The binder covers a surface that is greasy in the middle and charged around the rim. On the target, a ParB/Sulfiredoxin domain-containing protein from Actinomycetota, helices supply a tryptophan, a leucine, a methionine and several arginines. Strands add small hydrophobic residues, and flexible loops bring glycines, lysines and a proline-rich stretch. The binder is a nanobody, a single antibody domain that makes contact mainly through three loops, CDR1, CDR2 and CDR3. The structures and the effects on binding described here are all computed, plausible guesses from a prediction model that no experiment has checked.

Target sequence: MVAMVDFMSLEEQVDKDFTVARRRAWLRGLVRRVWGKAGGGKLLAFQEMRRSLGASGGIARGRSTVELERIVGSDGKSDWFDERFMPLRGLSRERWKRIDRALRLGAELPPVSLYKLGDAYFVRDGHHRVSVARFHGAEWIDAEVTEFWSPRAPEAPAPAREHPTGAATALAL

Starting nanobody: EVQLVESGGGLVQAGGSLRLSCVASGITFNLNFMAWYRQPPGNERDWVATILLGSLYYADSVKGRFTVSRDNAKNTLYLQMNSLEPEDTATYYCWDIRRKIWGQGTLVTVSS

Folding the sequences together gives this model.
């Protein structure tokens, strides 16, 4: 299928995309350094936020379409990306480019895995897919969502308790 | 340079009210990831409230008495404090969660 009809090959386009994405992260980092102490602009760490807010539970909410702007952090890979999910130096160039290539060819990407806390989402799995989607200006991404809640919120979502297999199904359904 | 400046502190009698302001400045500022903390005299900073996007969280000791709000057009975070008690006496700070920047603090003294 790869008949070259553009002034750049697909591989050249994908290489350029990654270079531009890395440059965005670099420029954003530079702006923060110029504005005094580097003190922020990282993705939120899910476990840190969960502990600070006293959140518990972990209830499967199933598949949904999530706004990318609501994805504000990560569980475990917060240092791989800037706060806009643009790649930093620790990220695999090849994996990012593979996802980007698939997207440019019109492939549907599998849903990512997200943790939800209030209005905010944190990537559990699928970090490269989130990064590539943001790079292309997508507004939405398909996700499997697991929701946590905190008793310190004004209203608790229901139900907030974790379900043991079988017992929860027999009682809740 | 990103800066947070709190204001509105002062001396108030128990049962009274105050509204604190935290004005944010900087080219990348939004108020979606902010918190209020307080430091009673001679003690550690205690968490008071958090904004995480549209969600609000409050410490048990202030729930129902304090309300956080924001005005994004003015880049200002507010803490409305009602039914103040002497135990609320502290220096109050706003905190930018993403940038890990503290404000300068504003002193609130609640007299008996």
């Amino acid at each position: 299928m790869v008949a070259m009809v553009d002034f750049m090959s697909l591989e050249e386009q994908v290489d350029k995309d990654f270079t531009v994405a890395r440059r965005r992260a670099w420029l954003r980092g530079l702006v923060r350094r110029v504005w005094g102490k580097a003190g922020g602009g990282k993705l939120l760490a899910f476990q840190e936020m969960r502990r600070s807010l006293g959140a518990s539970g972990g209830i499967a909410r199933g598949r949904s379409t999530v706004e990318l702007e609501r994805i504000v952090g990560s569980d475990g890979k917060s240092d791989w990306f800037d706060e806009r999910f643009m790649p930093l130096r620790g990220l695999s160039r090849e994996r990012w480019k593979r996802i980007d290539r698939a997207l440019r060819l019109g492939a549907e990407l599998p849903p990512v895995s997200l943790y939800k806390l209030g209005d905010a989402y944190f990537v559990r799995d699928g970090h490269h897919r989130v990064s590539v989607a943001r790079f292309h200006g997508a507004e939405w991404i398909d996700a499997e969502v697991t929701e946590f809640w905190s008793p310190r919120a004004p209203e608790a979502p229901a139900p907030a308790r974790e379900h043991p297999t079988g017992a929860a199904t027999a009682l809740a359904l | 340079e990103v800066q947070l400046v709190e204001s509105g502190g002062g001396l108030v009698q128990a049962g009274g009210s105050l509204r604190l302001s935290c004005v944010a400045s900087g080219i990348t500022f939004n108020l979606n990831f902010m918190a209020w903390y307080r430091q009673p005299p001679g003690n550690e900073r205690d968490w008071v409230a958090t904004i995480l996007l549209g969600s609000l969280y409050y410490a048990d000791s202030v729930k129902g008495r304090f309300t956080v709000s924001r005005d994004n057009a003015k880049n200002t975070l507010y803490l409305q404090m009602n039914s103040l008690e002497p135990e609320d006496t502290a220096t109050y700070y706003c905190w930018d969660i993403r940038r890990k920047i503290w404000g300068q603090g504003t002193l609130v003294t609640v007299s008996s």

Residues are numbered sequentially along each chain as shown. In the starting model, CDR1 lays Ile27 on the target's Trp35 and Phe33 on its Leu44 and Val72. CDR2 covers the centre, with Leu53 against Arg70, Val72, Asp119 and Ala120, and Tyr57 across Leu53, Ser150, Arg152 and Ala153. CDR3 reaches the glycine-rich loop and its surroundings through Arg98 and Arg99. Each trial changes two binder residues in the template, the best design so far.

Problem: The first trial puts tyrosine in place of Phe33 in CDR1 and histidine in place of Arg98 in CDR3. Phe33 rests on the target's Leu44 and Val72. Arg98 packs on Leu44 too, and its side chain hydrogen-bonds to the backbone of Val72. Can both positions take a more modest polar group?

Solution: The pair ranks far worse, so the template stays as it is. Tyr33 keeps both hydrophobic contacts. His98 still touches Leu44, adds Glu83, and moves its hydrogen bond to the backbone of Lys42. The contacts do not account for so large a drop. One possible cost is the tyrosine's added hydroxyl, a polar group set against greasy neighbours.

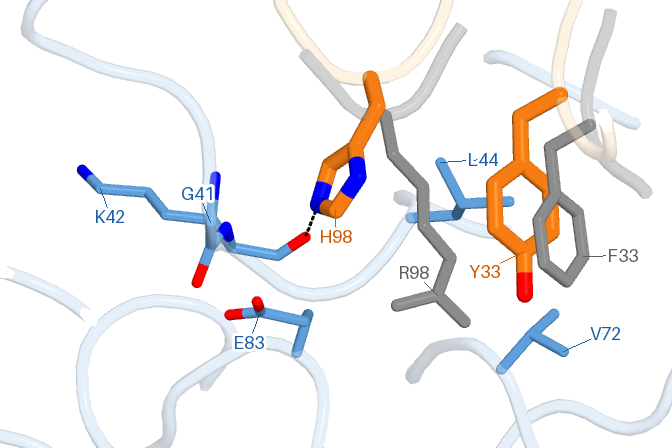
Histidine in place of Arg98 and tyrosine in place of Phe33, with the old side chains gray, the new ones orange and target residues including Leu44, Val72 and Glu83 blue. Only one of the repeated predictions is pictured each time, with dashes for its possible hydrogen bonds; the text follows the consensus of the predictions, so the two can differ.

Problem: Two CDR3 edits come next: glutamate in place of Arg98 and glutamine in place of Ile101. Ile101 has no steady partner in the template, while Arg98 holds Leu44 and the backbone of Val72. What happens when the charge at 98 is reversed?

Solution: This version is predicted to bind worse. Glu98 only grazes the target's Gly41, Lys42 and Leu44, and the hydrogen bond to Val72 is gone. Gln101 brushes Lys37 and little more. Glutamate is shorter than arginine, which probably leaves it unable to replace those contacts.

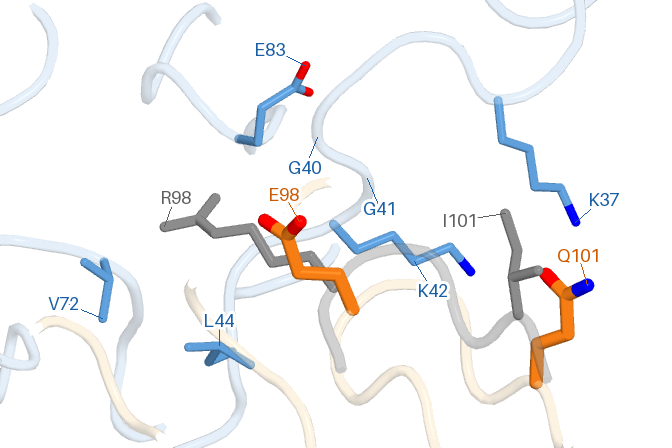
Glutamate in place of Arg98 and glutamine in place of Ile101, near the target's Lys37, Lys42, Leu44 and Val72.

Problem: Now CDR2 receives phenylalanine in place of Gly54 and arginine in place of Leu56. Gly54 gives a backbone hydrogen bond to the target's Asp119, and Leu56 lightly touches Arg152, Ala153 and Pro154. Is there room for larger side chains here?

Solution: The trial underperforms the template in silico. Phe54 packs on Arg70 and keeps the backbone hydrogen bond, but Arg56 loses its steady contact. Like charges may push Arg56 away from the target's Arg152. The whole binder also settles in a different pose, so comparing single contacts says little.

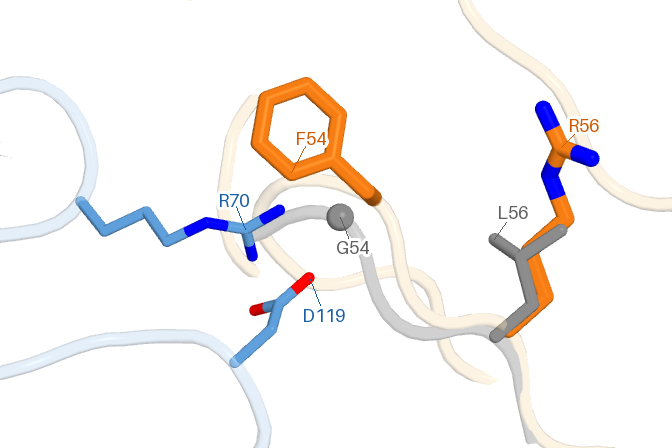
Phenylalanine in place of Gly54 and arginine in place of Leu56, with the old binder laid onto the new pose and the target's Arg70 and Asp119 drawn.

Problem: Serine in place of Thr50 and isoleucine in place of Tyr57 both trim CDR2. Thr50 packs on the target's Leu53, and Tyr57 spreads over Leu53, Ser150, Arg152 and Ala153. How much does that coverage matter?

Solution: The double edit is predicted to diminish binding by a large margin. The model does not settle on a trustworthy pose, so there are no new contacts to interpret. Isoleucine lacks tyrosine's broad aromatic ring, which may be part of the loss, though the serine cannot be ruled out.

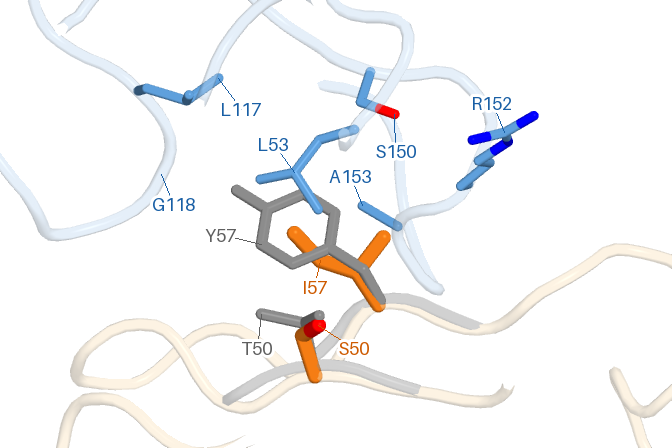
Isoleucine in place of Tyr57 and serine in place of Thr50, with the variant laid onto the earlier design's pose beside the target's Leu53, Ser150, Arg152 and Ala153.

Problem: This trial places tryptophan in place of Ile27 in CDR1 and glutamate in place of Arg99 in CDR3. Ile27 sits on the target's Trp35, and Arg99 on Gly40, in a neighbourhood that also holds Arg32 and Lys37. Would a bigger ring and an opposite charge fit better?

Solution: The pair outperforms the template in silico and becomes the new template. Trp27 covers Val31 as well as Trp35, and Glu99 forms a salt bridge with Arg32. Nearby, Arg98 trades its packing on Leu44 for Glu83. A negative charge plausibly suits this basic corner, but the two edits are not tested apart.

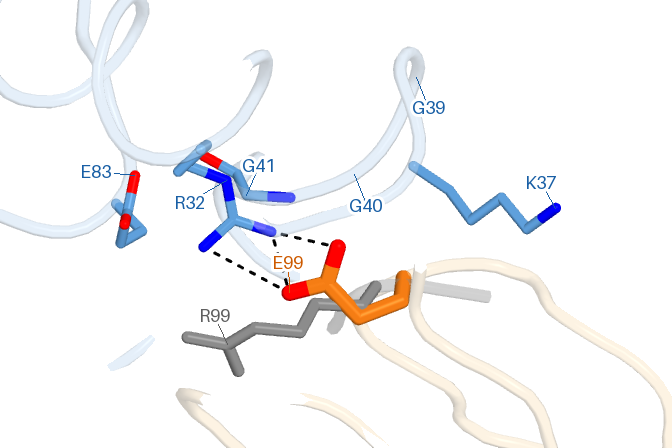
Glutamate in place of Arg99, near the target's Arg32, Lys37, Gly40 and Glu83.

Problem: Tyrosine in place of Phe33 returns, this time with glutamine in place of Glu99. Glutamine is nearly the same size as glutamate but carries no charge. Does the charge matter?

Solution: The result ranks worse than the template. Tyr33 again holds Leu44 and Val72, while Gln99 merely skims Ala38, Gly39 and Gly40 of the target. The salt bridge to Arg32 disappears, as a neutral side chain would imply. Leu52 also loses its packing on Leu117.

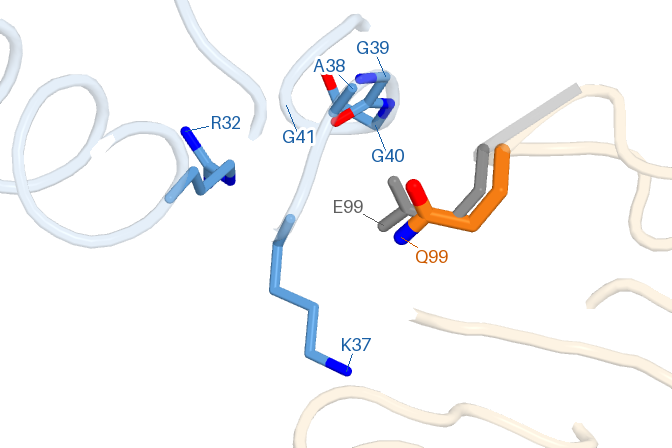
Glutamine in place of Glu99, with the target's Arg32, Lys37 and Gly40 among the residues drawn.

Problem: In CDR2, arginine in place of Leu53 meets phenylalanine in place of Tyr58. Leu53 fills the centre of the interface, and Tyr58 shares a backbone-to-backbone hydrogen bond with the target's Arg152. Can a charged residue take over the centre?

Solution: Binding is predicted to be worse. Arg53 gains a salt bridge with Asp119 and still packs on Arg70, Val72 and Ala120, but it now lies close to the like charge of Arg70, which may cancel some of the gain. Phe58 has no steady contact, so the hydrogen bond to Arg152 is lost as well.

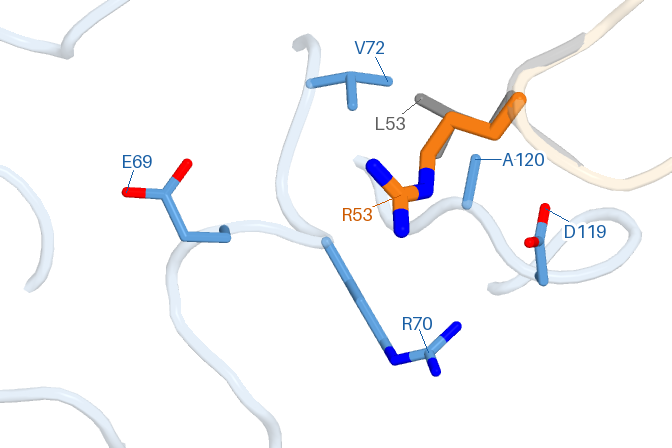
Arginine in place of Leu53, with the old binder laid onto the new pose near the target's Arg70, Val72, Asp119 and Ala120.

Problem: Arginine in place of Trp27 is tried with lysine in place of Gly54. The tryptophan lies on the target's Val31 and Trp35, and Gly54 offers its backbone to Asp119. Do these spots tolerate positive charge?

Solution: The template outranks this variant. Arg27 finds no steady contact, perhaps because it lacks the broad aromatic face that covered Val31 and Trp35. Lys54 retains the backbone hydrogen bond to Asp119, and Ser55 adds one of its own, yet neither rescues the prediction.

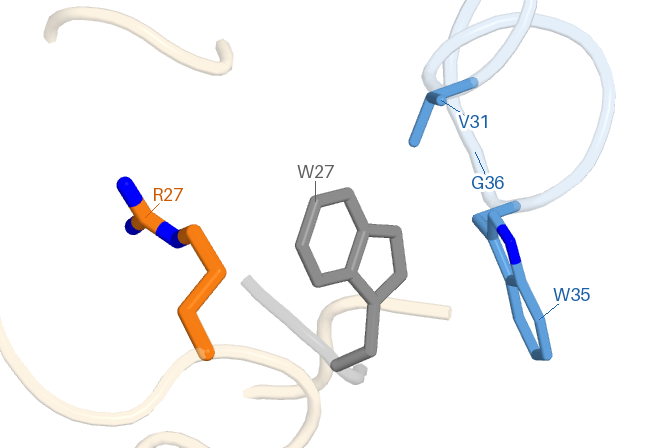
Arginine in place of Trp27, beside the target's Val31, Trp35 and Gly36.

Problem: Leucine in place of Tyr58 joins isoleucine in place of Glu99. One edit removes a ring from CDR2, the other a charge from CDR3. Can greasy side chains serve instead?

Solution: They are predicted to bind worse. Leu58 preserves the backbone pairing with the target's Arg152. Ile99 only skims Ala38, Gly39 and Gly40, and having no charge, it cannot replace the salt bridge to Arg32, a likely part of the deficit.

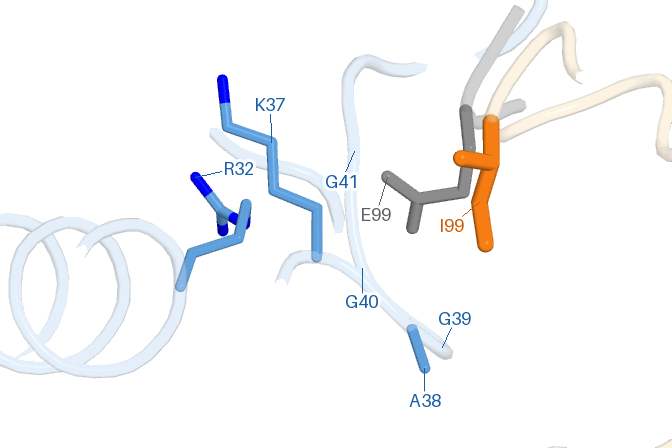
Isoleucine in place of Glu99, near the target's Arg32, Lys37, Gly39 and Gly40.

Problem: Two more CDR3 edits follow, lysine in place of Ile97 and serine in place of Lys100. Ile97 lightly touches the target's Leu44 and Met49, and Lys100 lightly touches Glu48. Does swapping their characters help?

Solution: The trial ranks worse, although several contacts look firmer. Lys97 packs on Leu44 and Met49, and both Val2 and Glu99 gain packing on Lys37. Ser100 shifts to a faint touch on Gly39. The contacts do not explain the result, but placing a charge among greasy residues may carry a cost.

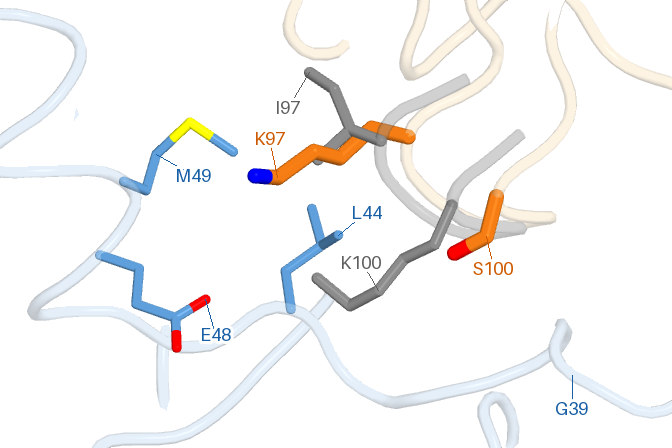
Lysine in place of Ile97 and serine in place of Lys100, near the target's Gly39, Leu44, Glu48 and Met49.

Problem: Isoleucine in place of Phe33 is paired with asparagine in place of Ser55. Phe33 packs on the target's Leu44 and Val72, and the side chain of Ser55 hydrogen-bonds to the backbone of Asp119. What do a smaller greasy group and a longer polar one do?

Solution: Together they are predicted to boost binding, and the template now carries both. Ile33 keeps the two hydrophobic contacts. Asn55 keeps its hydrogen bond and also packs on Gly118, plausibly thanks to its extra length. Val2 gains Trp35 and Trp27 gains Arg32, while Leu52 loses Leu117 and Gly54 its backbone hydrogen bond. The share owed to each edit is unknown.

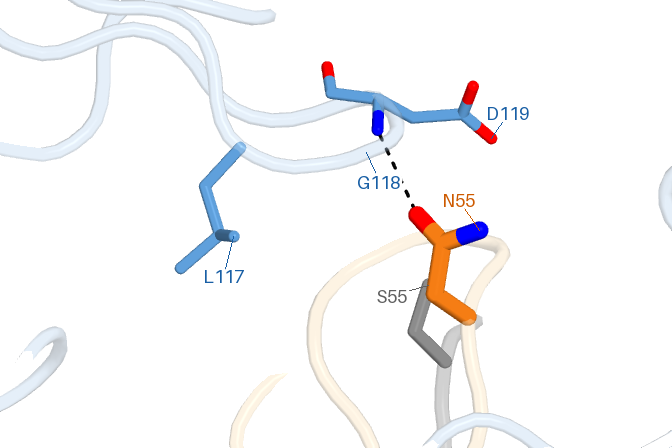
Asparagine in place of Ser55, beside the target's Leu117, Gly118 and Asp119.

Problem: Valine in place of Leu56 and leucine in place of Tyr57 shrink neighbouring CDR2 residues. Is a greasy, ringless side chain enough at 57?

Solution: The answer comes back far worse than the template. Leu57 holds only the target's Leu53, losing Ser150, Arg152 and Ala153, as might be expected of a smaller side chain. Val56 touches only Pro154. Gly54 regains its backbone hydrogen bond to Asp119, but Val2 lets go of Trp35 and Ile101 of Lys37.

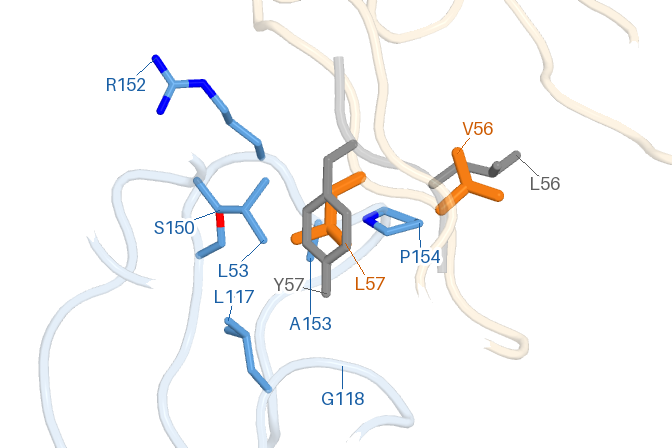
Leucine in place of Tyr57 and valine in place of Leu56, near the target's Leu53, Ser150, Arg152 and Pro154.

Problem: Asparagine in place of Leu53 comes with lysine in place of Arg98. In the template Arg98 packs on the target's Gly41 and Glu83 and pairs backbone to backbone with Gly41. Are near-size or like-charge replacements good enough?

Solution: A large predicted loss follows, and no reliable pose emerges from which to read contacts. Lysine preserves the positive charge, so a lost charge cannot be the cause. Polar asparagine is a poor match for the hydrophobic part of Leu53's site, which may contribute.

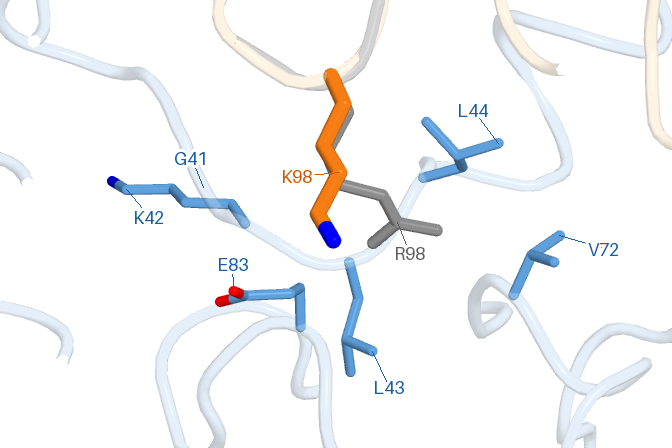
Lysine in place of Arg98, with the variant laid onto the earlier design's pose near the target's Gly41, Leu44, Val72 and Glu83.

Problem: Arginine in place of Gly54 and lysine in place of Glu99 both add positive charge. Gly54 now only lightly touches the target's Asp119, whereas Glu99 bridges to Arg32 and hydrogen-bonds to the backbone of Gly41. Can new salt bridges make up for the old one?

Solution: Not in this model, which ranks the variant far worse. Arg54 does bridge to Asp119, but near the like charge of Arg70, and Lys100 bridges to Glu48. Lys99 barely meets Ala38, Gly40 and Gly41. Its positive charge beside Arg32 is a probable liability. Trp27 also loses Val31, and Tyr58 loses Pro154.

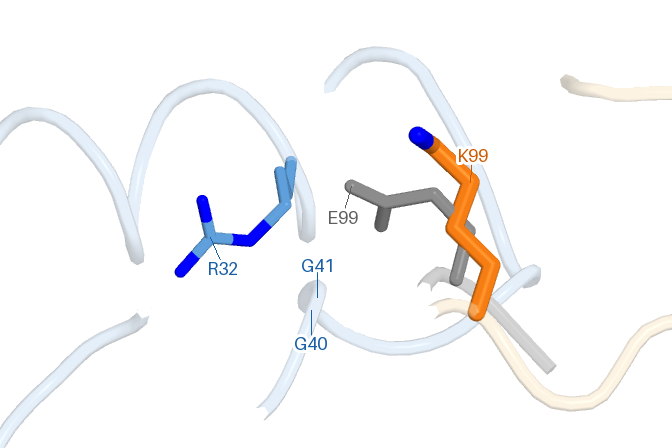
Lysine in place of Glu99, near the target's Arg32, Gly40 and Gly41.

Problem: Glycine in place of Thr28 in CDR1 is combined with glutamine in place of Tyr58 in CDR2. Thr28 has no steady contact. Tyr58 packs on the target's Pro154 and pairs through its backbone with Arg152. What is lost when both side chains are cut back?

Solution: Less than it might seem, because the pair ranks better and becomes the template. Gln58 keeps the backbone pairing but gives up Pro154, and Tyr57 loses Arg152. In CDR1, Gly28 faintly touches Lys37, while its neighbour Trp27 gains packing on the target's Arg28 and a backbone hydrogen bond to Lys37. Glycine's flexibility may help the tryptophan settle, though the contacts do not prove it.

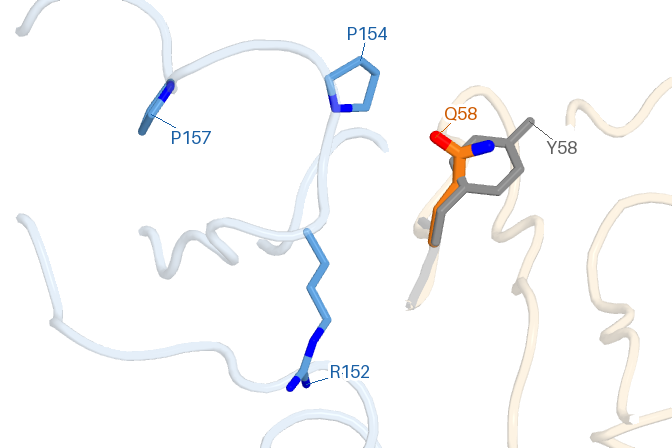
Glutamine in place of Tyr58, near the target's Arg152, Pro154 and Pro157.

The last template is the best design overall. It carries Trp27, Gly28, Ile33, Asn55, Gln58 and Glu99, and is predicted to bind far better than the starting nanobody, with a confidently modelled interface.

Final nanobody: EVQLVESGGGLVQAGGSLRLSCVASGWGFNLNIMAWYRQPPGNERDWVATILLGNLYQADSVKGRFTVSRDNAKNTLYLQMNSLEPEDTATYYCWDIREKIWGQGTLVTVSS

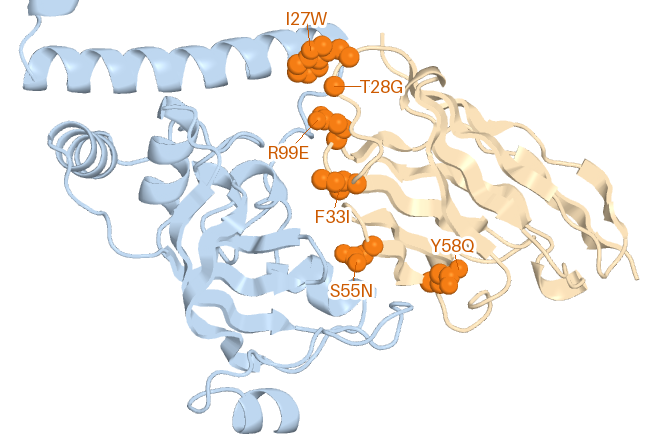
The whole final complex, with the target pale blue, the binder pale orange and the side chains that differ from the start shown as orange spheres.

What does this target want from a binder? The predictions favor a negative charge at 99, facing the target's Arg32 and Lys37. Glutamine, isoleucine and lysine all rank worse than glutamate there, each alongside another edit. They favor a broad aromatic at 27 over Val31 and Trp35, and a purely hydrophobic residue at 33, where tyrosine twice appears in losing pairs. Tyr57 and Leu53 look like the core of CDR2: smaller greasy residues at 57, and arginine or asparagine at 53, all appear in variants that rank worse. Arg98 is best left alone, since histidine, glutamate and lysine each feature in a loss.

At 54 glycine remains the safest choice, as phenylalanine, lysine and arginine all come with poorer rankings. At 55 a polar side chain that reaches the backbone of Asp119 is favored, with asparagine in the best design. At 58 the backbone pairing with Arg152 is worth keeping, though leucine keeps it and still belongs to a losing pair. Above all, avoid adding positive charge near Arg32 or Arg70, even when it promises a new salt bridge. Because every trial joins two edits, these remain leanings about single positions, not proofs.